Designing a nanobody against a surface-adhesin protein E-like domain

The target is a surface-adhesin protein E-like domain-containing protein from Pseudomonadota, possibly just one domain of it. The binding site spans several strands, neighbouring loops and a helix.

Target sequence: MCKWTCVTVLLALLAGGQALAAEWSPLKIDEHTVREVDKASIARIGPTVMFTARHTFADLNEYKVKRHEAKYLQIQYRANCDSRILAQLATAAYDEKMVLISKLQIQSPQDAPITKGSIDELMLNFVCNGGK

Starting nanobody: QVQLQESGGGLVQAGGSLRLSCTYSGQTSGIYALGWFRQAPGKERETVATIRYSDGSTQYADAVKGRFTISRDNAKDTVYLEMNSLKPEDTAVYYCASALNPSGGAGFVNWGQGTQVTVSS

A model of the two together, with the target as the first chain:
Amino acid sequence: MCKWTCVTVLLALLAGGQALAAEWSPLKIDEHTVREVDKASIARIGPTVMFTARHTFADLNEYKVKRHEAKYLQIQYRANCDSRILAQLATAAYDEKMVLISKLQIQSPQDAPITKGSIDELMLNFVCNGGK
Amino acid sequence: QVQLQESGGGLVQAGGSLRLSCTYSGQTSGIYALGWFRQAPGKERETVATIRYSDGSTQYADAVKGRFTISRDNAKDTVYLEMNSLKPEDTAVYYCASALNPSGGAGFVNWGQGTQVTVSS
Repeated sequence: MCKWTCVTVLLALLAGGQALAAEWSPLKIDEHTVREVDKASIARIGPTVMFTARHTFADLNEYKVKRHEAKYLQIQYRANCDSRILAQLATAAYDEKMVLISKLQIQSPQDAPITKGSIDELMLNFVCNGGK
Repeated sequence: QVQLQESGGGLVQAGGSLRLSCTYSGQTSGIYALGWFRQAPGKERETVATIRYSDGSTQYADAVKGRFTISRDNAKDTVYLEMNSLKPEDTAVYYCASALNPSGGAGFVNWGQGTQVTVSS
């Protein structure tokens, strides 16, 4: 009777096959914005790190796309931890109800050096330190 | 998808003034901010001034505070940099750029070709 072995294999496959939920970690909170990084999105290959950030606007009048008020931006980044540069790959804007307003893929992403004290530095340090 | 064109660079004596202009066009929906950047020979590009699109709030590098003013004319889709009390250290290529989010330099994804500013002693 192979029931006990089959159950063990099925549980291992189900446990190993589940997608990870987003894990938003706040890096900056002020009167205008919240900036978060999704820890589950952090993917590193050598010095290169891919990750997703979210920017939440406190004031709905702060950012409008095609005359729609944006509540959230989700931004995909590529970082290089050795050279300490950051490039934006894509951005998506959402309203208060998480309905997509716009999505843009950056055709020629440009690496930017990190300015000390900027939100870019906070994101880079966080993702280059394994999301800690 | 946003095109940016700088103008107004040139040669000026120390203590002088210069006004740079940048017209922006194309898919201007989604502009979060506009900015002026500069790069001197052998140095990294640095932020000079930024202006938020929605409310016109500004930020300046310490080296230019009180001497430079960024402004925007919405009717003309133009951003300006008024430069006063110019110093030889202000000599650089000046770039206009637009941002899609309130990031630091990485948020600026559209760039002009640059305009040379030379300040002689």

Numbering runs sequentially along each chain, not by an antibody scheme. All structures and binding changes here are computed predictions, not measurements. Each variant is built on the running best and compared with it.

Q: The nanobody's Arg52, in CDR2, forms a salt bridge with target Glu62. In CDR3, Ser103 hydrogen-bonds to target Tyr77 and Asp120, while Ala106 rests on Leu86 and bonds to Asp120 through its backbone. What do R52S, S103F and A106S do together?

A: They are predicted to be strongly deleterious, and no reliable pose emerges. Losing a charge pair and putting a ring among polar partners could both matter, but their effects cannot be separated.

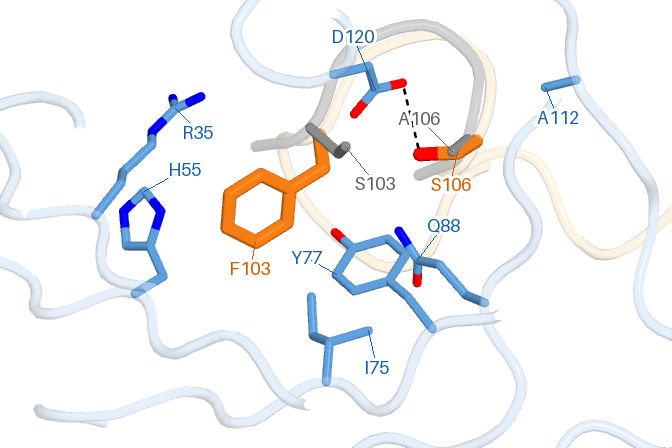
S103F and A106S near target His55, Tyr77 and Asp120, with old side chains gray, new ones orange and target residues blue. In every panel, a dashed line is a polar contact in that particular model; a bond that most other predictions lack is treated as absent in the text.

Q: What about S103V alone, replacing the hydroxyl that bonds to target Tyr77 and Asp120?

A: This is expected to hurt. Val103 lies against target His55, Leu73 and Ile75, the nanobody shifts, and three CDR1 hydrogen bonds disappear. Hydrophobic contact seems a poor substitute for serine's bonds.

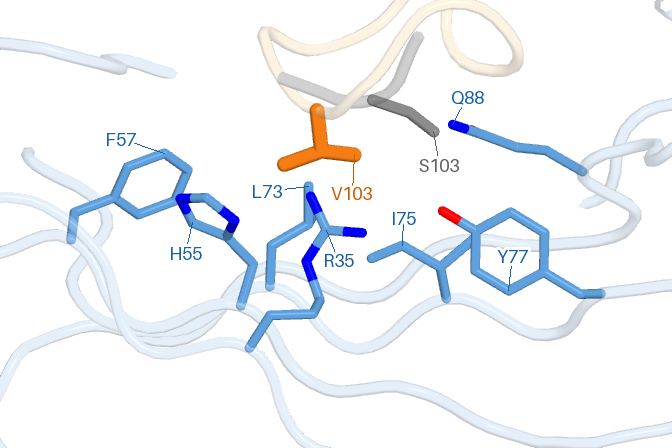
S103V with target His55, Leu73, Ile75 and Tyr77.

Q: Gly104 in CDR3 makes a backbone hydrogen bond to target Asp120. How does G104N fare?

A: It is predicted to be highly deleterious. Asn104 only grazes target Ile119 and Asp120, and the neighbouring Gly105 also loses its bond to Asp120. The loop may need glycine's small size or unusual backbone freedom.

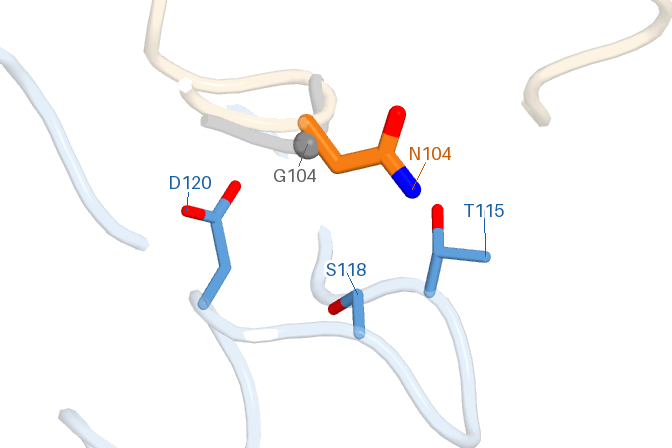
G104N with target Thr115, Ser118 and Asp120.

Q: Tyr32 in CDR1 lies against target Phe57, Glu62 and Tyr63 and hydrogen-bonds to Glu62. What happens when Y32F removes its hydroxyl?

A: The mutation is expected to hurt. Phe32 keeps only the Tyr63 contact, and the nanobody's Ser29 and Gly30 lose their hydrogen bonds. The hydroxyl probably anchors the ring at Glu62.

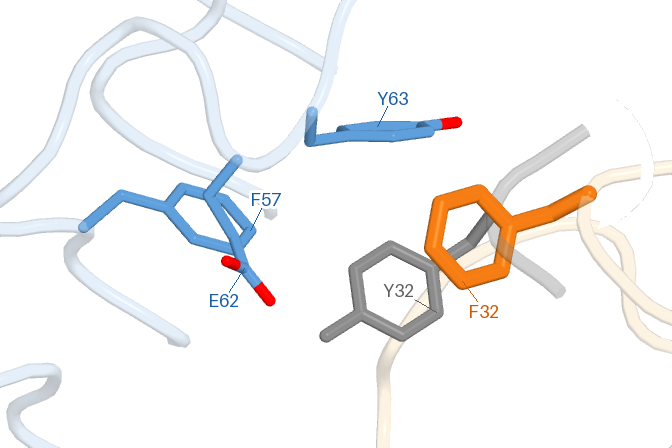
Y32F with target Phe57, Glu62 and Tyr63.

Q: Ser29 in CDR1 bonds to the backbone of target Lys66, Tyr32 bonds to Glu62, and Asn101 in CDR3 touches Ile75 and bonds to Gln88. What follows from S29H, Y32E and N101G?

A: The combination is expected to hurt badly, and the complex cannot be modelled with confidence. Glu32 might repel target Glu62, and Gly101 has no side chain to offer Gln88, but no single cause is isolated.

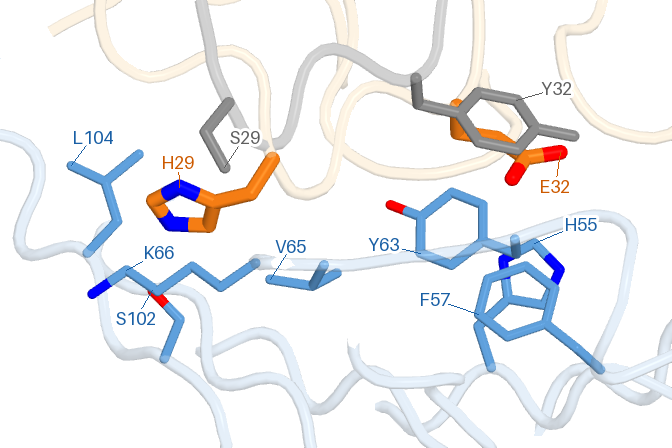
S29H and Y32E with target Phe57, Tyr63 and Lys66.

Q: Leu100 in CDR3 hydrogen-bonds to target Tyr63 through its backbone. Does L100E change anything?

A: It is predicted to be deleterious. The backbone bond survives, but the nanobody's Ser29, Gly30 and Ser54 lose theirs. A carboxylate is probably ill suited to the nonpolar Leu104 and Ile106 of the target nearby.

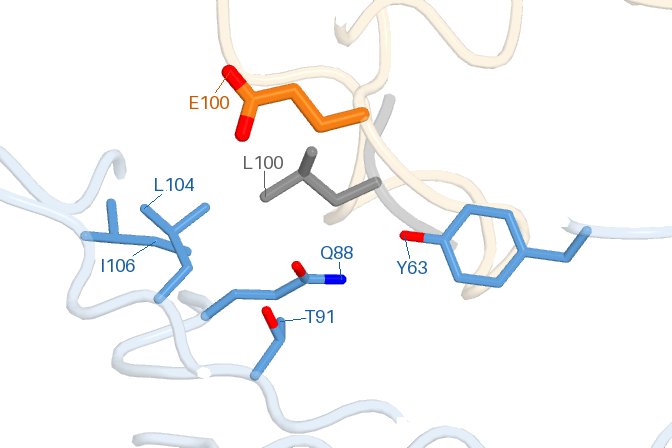
L100E with target Tyr63, Leu104 and Ile106.

Q: Tyr32, Leu100 and Ser103 bond to target Glu62, Tyr63 and the Tyr77/Asp120 pair, respectively. How do Y32N, L100I and S103D fare together?

A: The set is predicted to be very deleterious, with no dependable pose. Plausible causes include the missing ring at 32 and a negative charge near target Asp120.

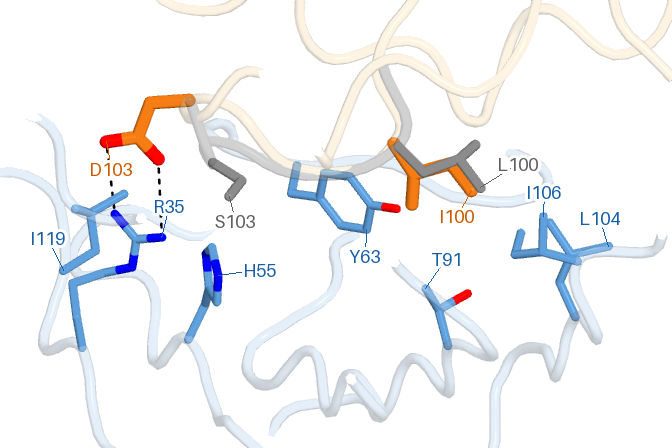
L100I and S103D with target Arg35, His55, Tyr63 and Leu104.

Q: Ser54 in CDR2 bonds to the backbone of target Glu62, while Ser103 and Gly104 both bond to Asp120. What comes of S54V, S103N and G104D?

A: They are expected to hurt greatly, leaving the nanobody's placement uncertain. Replacing Gly104 may be enough, given the G104N result, and Asp104 could also repel target Asp120.

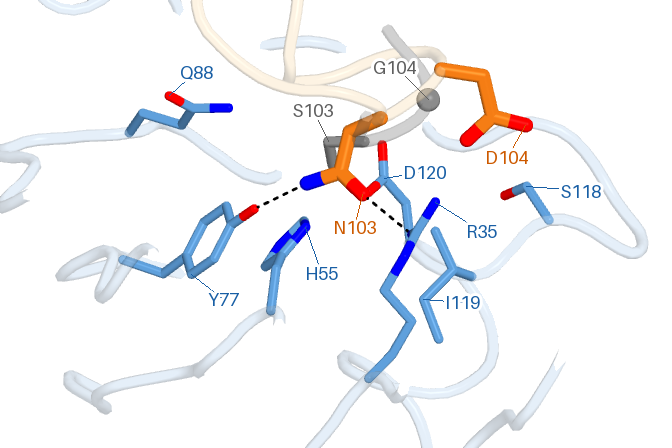
S103N and G104D with target Tyr77, Gln88 and Asp120.

Q: Ser29 and Ser54 bond to the target backbone at Lys66 and Glu62, and the backbone of CDR3's Gly105 bonds to Asp120. What do S29R, S54N and G105V do?

A: Together they are predicted to be deleterious. Arg29 and Asn54 find no lasting partner, and Val105 merely brushes target Thr115 and Asp120. Losing all three hydrogen bonds likely contributes, in unknown shares.

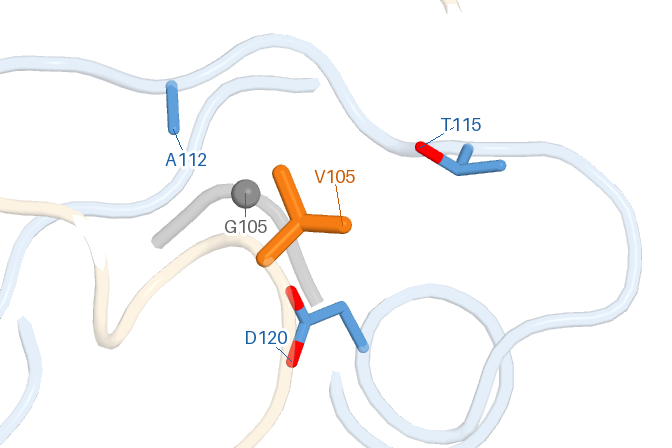
G105V with target Ala112, Thr115 and Asp120.

Q: What if L100A shortens Leu100, whose backbone bonds to target Tyr63?

A: This is expected to hurt. The pose shifts, and Ala100 keeps only faint contact with Tyr63. A methyl group may be too small to steady the loop against target Leu104 and Ile106.

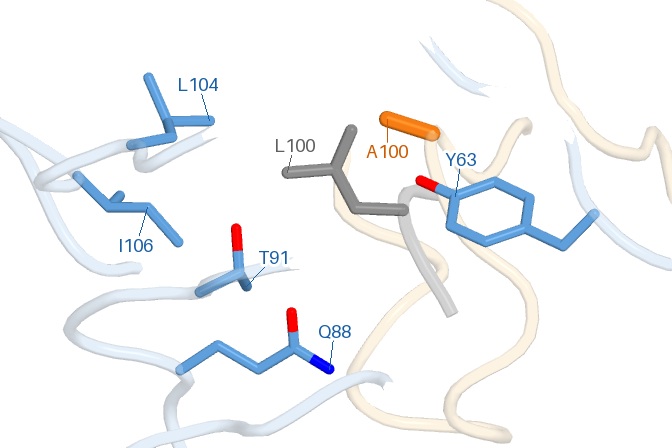
L100A with target Tyr63, Leu104 and Ile106.

Q: Gly107 in CDR3 makes only slight contact with target Gln88. What is the effect of G107R?

A: It is predicted to be beneficial, and the variant becomes the running best. Arg107 itself still just skims Gln88, but the pose shifts. The nanobody's Leu100, Asn101 and Pro102 gain packing on target Leu104, Leu73 and Tyr63, respectively, while Ser29 and Gly30 lose their bonds. Similar changes occur in variants that fare worse, so they do not fully explain the gain. Arginine may act indirectly, by shaping the loop.

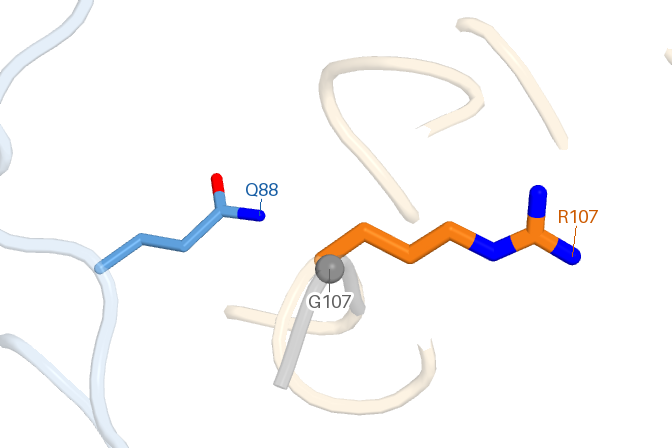
G107R with target Gln88.

Q: Leu100 now lies against target Leu104 and Ile106 while bonding to Tyr63. Ser103 bonds to target Arg35, His55 and Gln88, and Arg107 skims Gln88. What about L100M, S103V and R107L?

A: A strongly deleterious effect is predicted, with no trustworthy pose. The loss of serine's hydroxyl is a suspect from the earlier S103V result, though the other mutations may contribute.

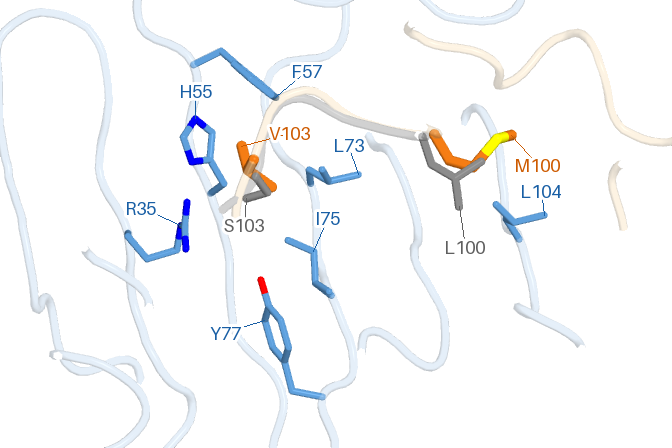
S103V and L100M with target Arg35, His55 and Leu104.

Q: In the running best, Gly104 only lightly touches target Arg35, Ile119 and Asp120. How does G104N behave in this setting?

A: It is expected to hurt severely. The nanobody adopts a different pose, with Asn104 grazing target Tyr77 and Gln88. Glycine's value probably lies more in loop shape than in its own contacts.

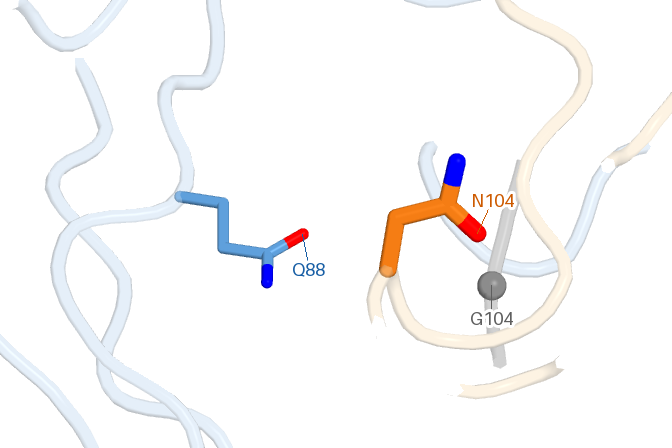
G104N with target Gln88, the old binder laid onto the new pose.

Q: Gly30 in CDR1 now has no stable contact. Leu100 touches target Leu104 and Ile106 and bonds to Tyr63, and Gly105 bonds to Asp120. What do G30N, L100V and G105A bring?

A: The trio is expected to help, and joins G107R in the running best. Asn30 brushes target Leu104, Val100 retains Leu104 and the Tyr63 bond, and Ala105 keeps the Asp120 bond. The nanobody's Ala106 gives up its own Asp120 bond and settles on target Ala87. Valine and alanine may stiffen the loop without crowding it, but none of the three can be credited alone.

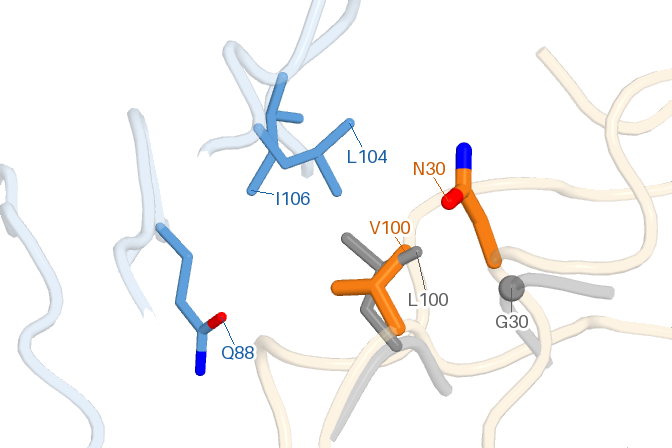
L100V and G30N with target Gln88, Leu104 and Ile106.

Q: Gly104 now sits in faint contact with target Arg35 and Asp120. What does G104N do beside Ala105?

A: It is predicted to be highly deleterious, even though Asn104 hydrogen-bonds to target Tyr77, Gln88 and Asp120. The nanobody's Ser103 loses its bonds to His55 and Gln88, suggesting that the added side chain disturbs the loop. New bonds need not make a better interface.

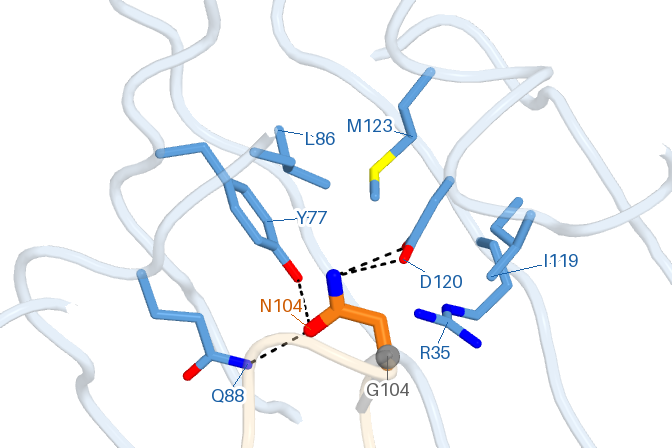
G104N with target Tyr77, Gln88 and Asp120.

Q: Val100 rests on target Leu104 and bonds through its backbone to Tyr63. How does the larger side chain of V100F fare?

A: It is expected to hurt considerably. Phe100 keeps both interactions, so the contacts do not explain the drop. The ring may simply be too bulky here.

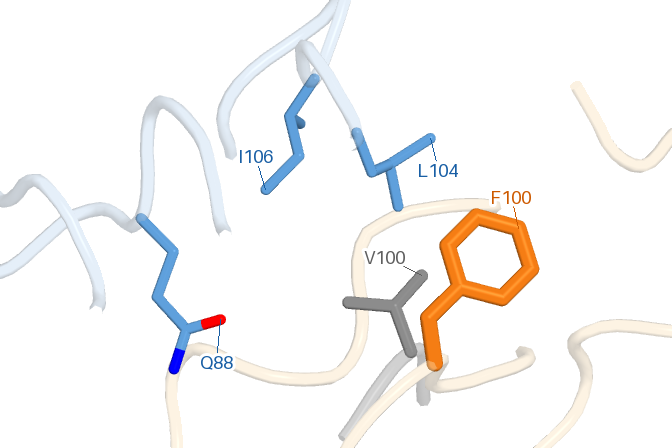
V100F with target Gln88, Leu104 and Ile106.

Q: Phe108 in CDR3 has only marginal contact with target Gln110. What does F108W do?

A: The mutation is predicted to be beneficial and is kept. Trp108 has the same marginal contact, leaving the gain unexplained at the interface. The larger ring might support CDR3 from within the nanobody.

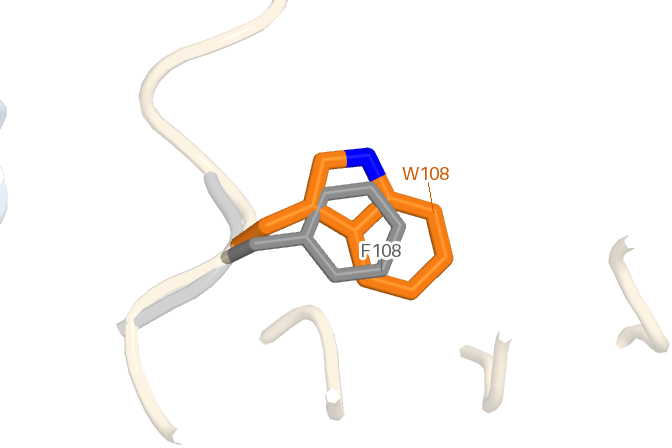
F108W, with no target residue close enough to be drawn.

That variant is the overall best, carrying G30N, L100V, G105A, G107R and F108W. It is predicted to bind far better than the starting nanobody, with a confidently modelled interface.

Final nanobody: QVQLQESGGGLVQAGGSLRLSCTYSGQTSNIYALGWFRQAPGKERETVATIRYSDGSTQYADAVKGRFTISRDNAKDTVYLEMNSLKPEDTAVYYCASAVNPSGAARWVNWGQGTQVTVSS

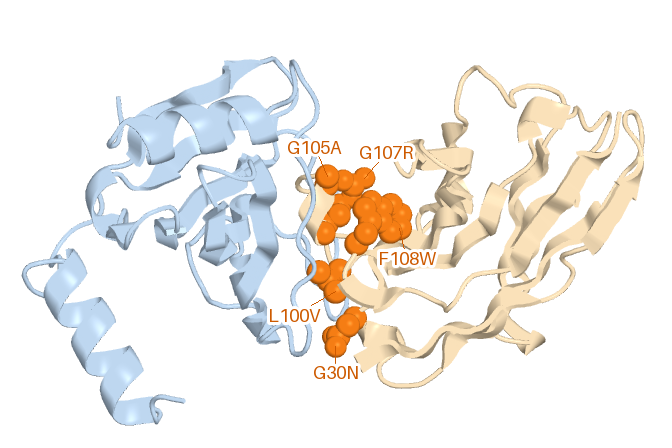
The final complex, with the target pale blue, the nanobody pale orange and the side chains that differ from the start as orange spheres.

For this target, the predictions favor an interface carried mainly by CDR3. The nanobody's Asn101 and Pro102 cover target Tyr63, Leu73 and Phe57, with Asn101 also bonding to Gln88. Position 103 suits a small polar serine facing target Arg35, His55 and Gln88, and position 104 is best left as glycine. Position 100 appears to want a medium aliphatic side chain, valine or leucine, beside target Leu104. Small residues at 105 and 106 fit against target Asp120 and Ala87. Outside CDR3, the nanobody's Tyr32 and Arg52 hold target Glu62 with hydrogen bonds and a salt bridge.

Arginine at 107 and tryptophan at 108 are favored despite making little direct contact. The predictions argue against removing the hydroxyl at 32 or 103, adding a side chain at 104, or making position 100 acidic, very small or aromatic.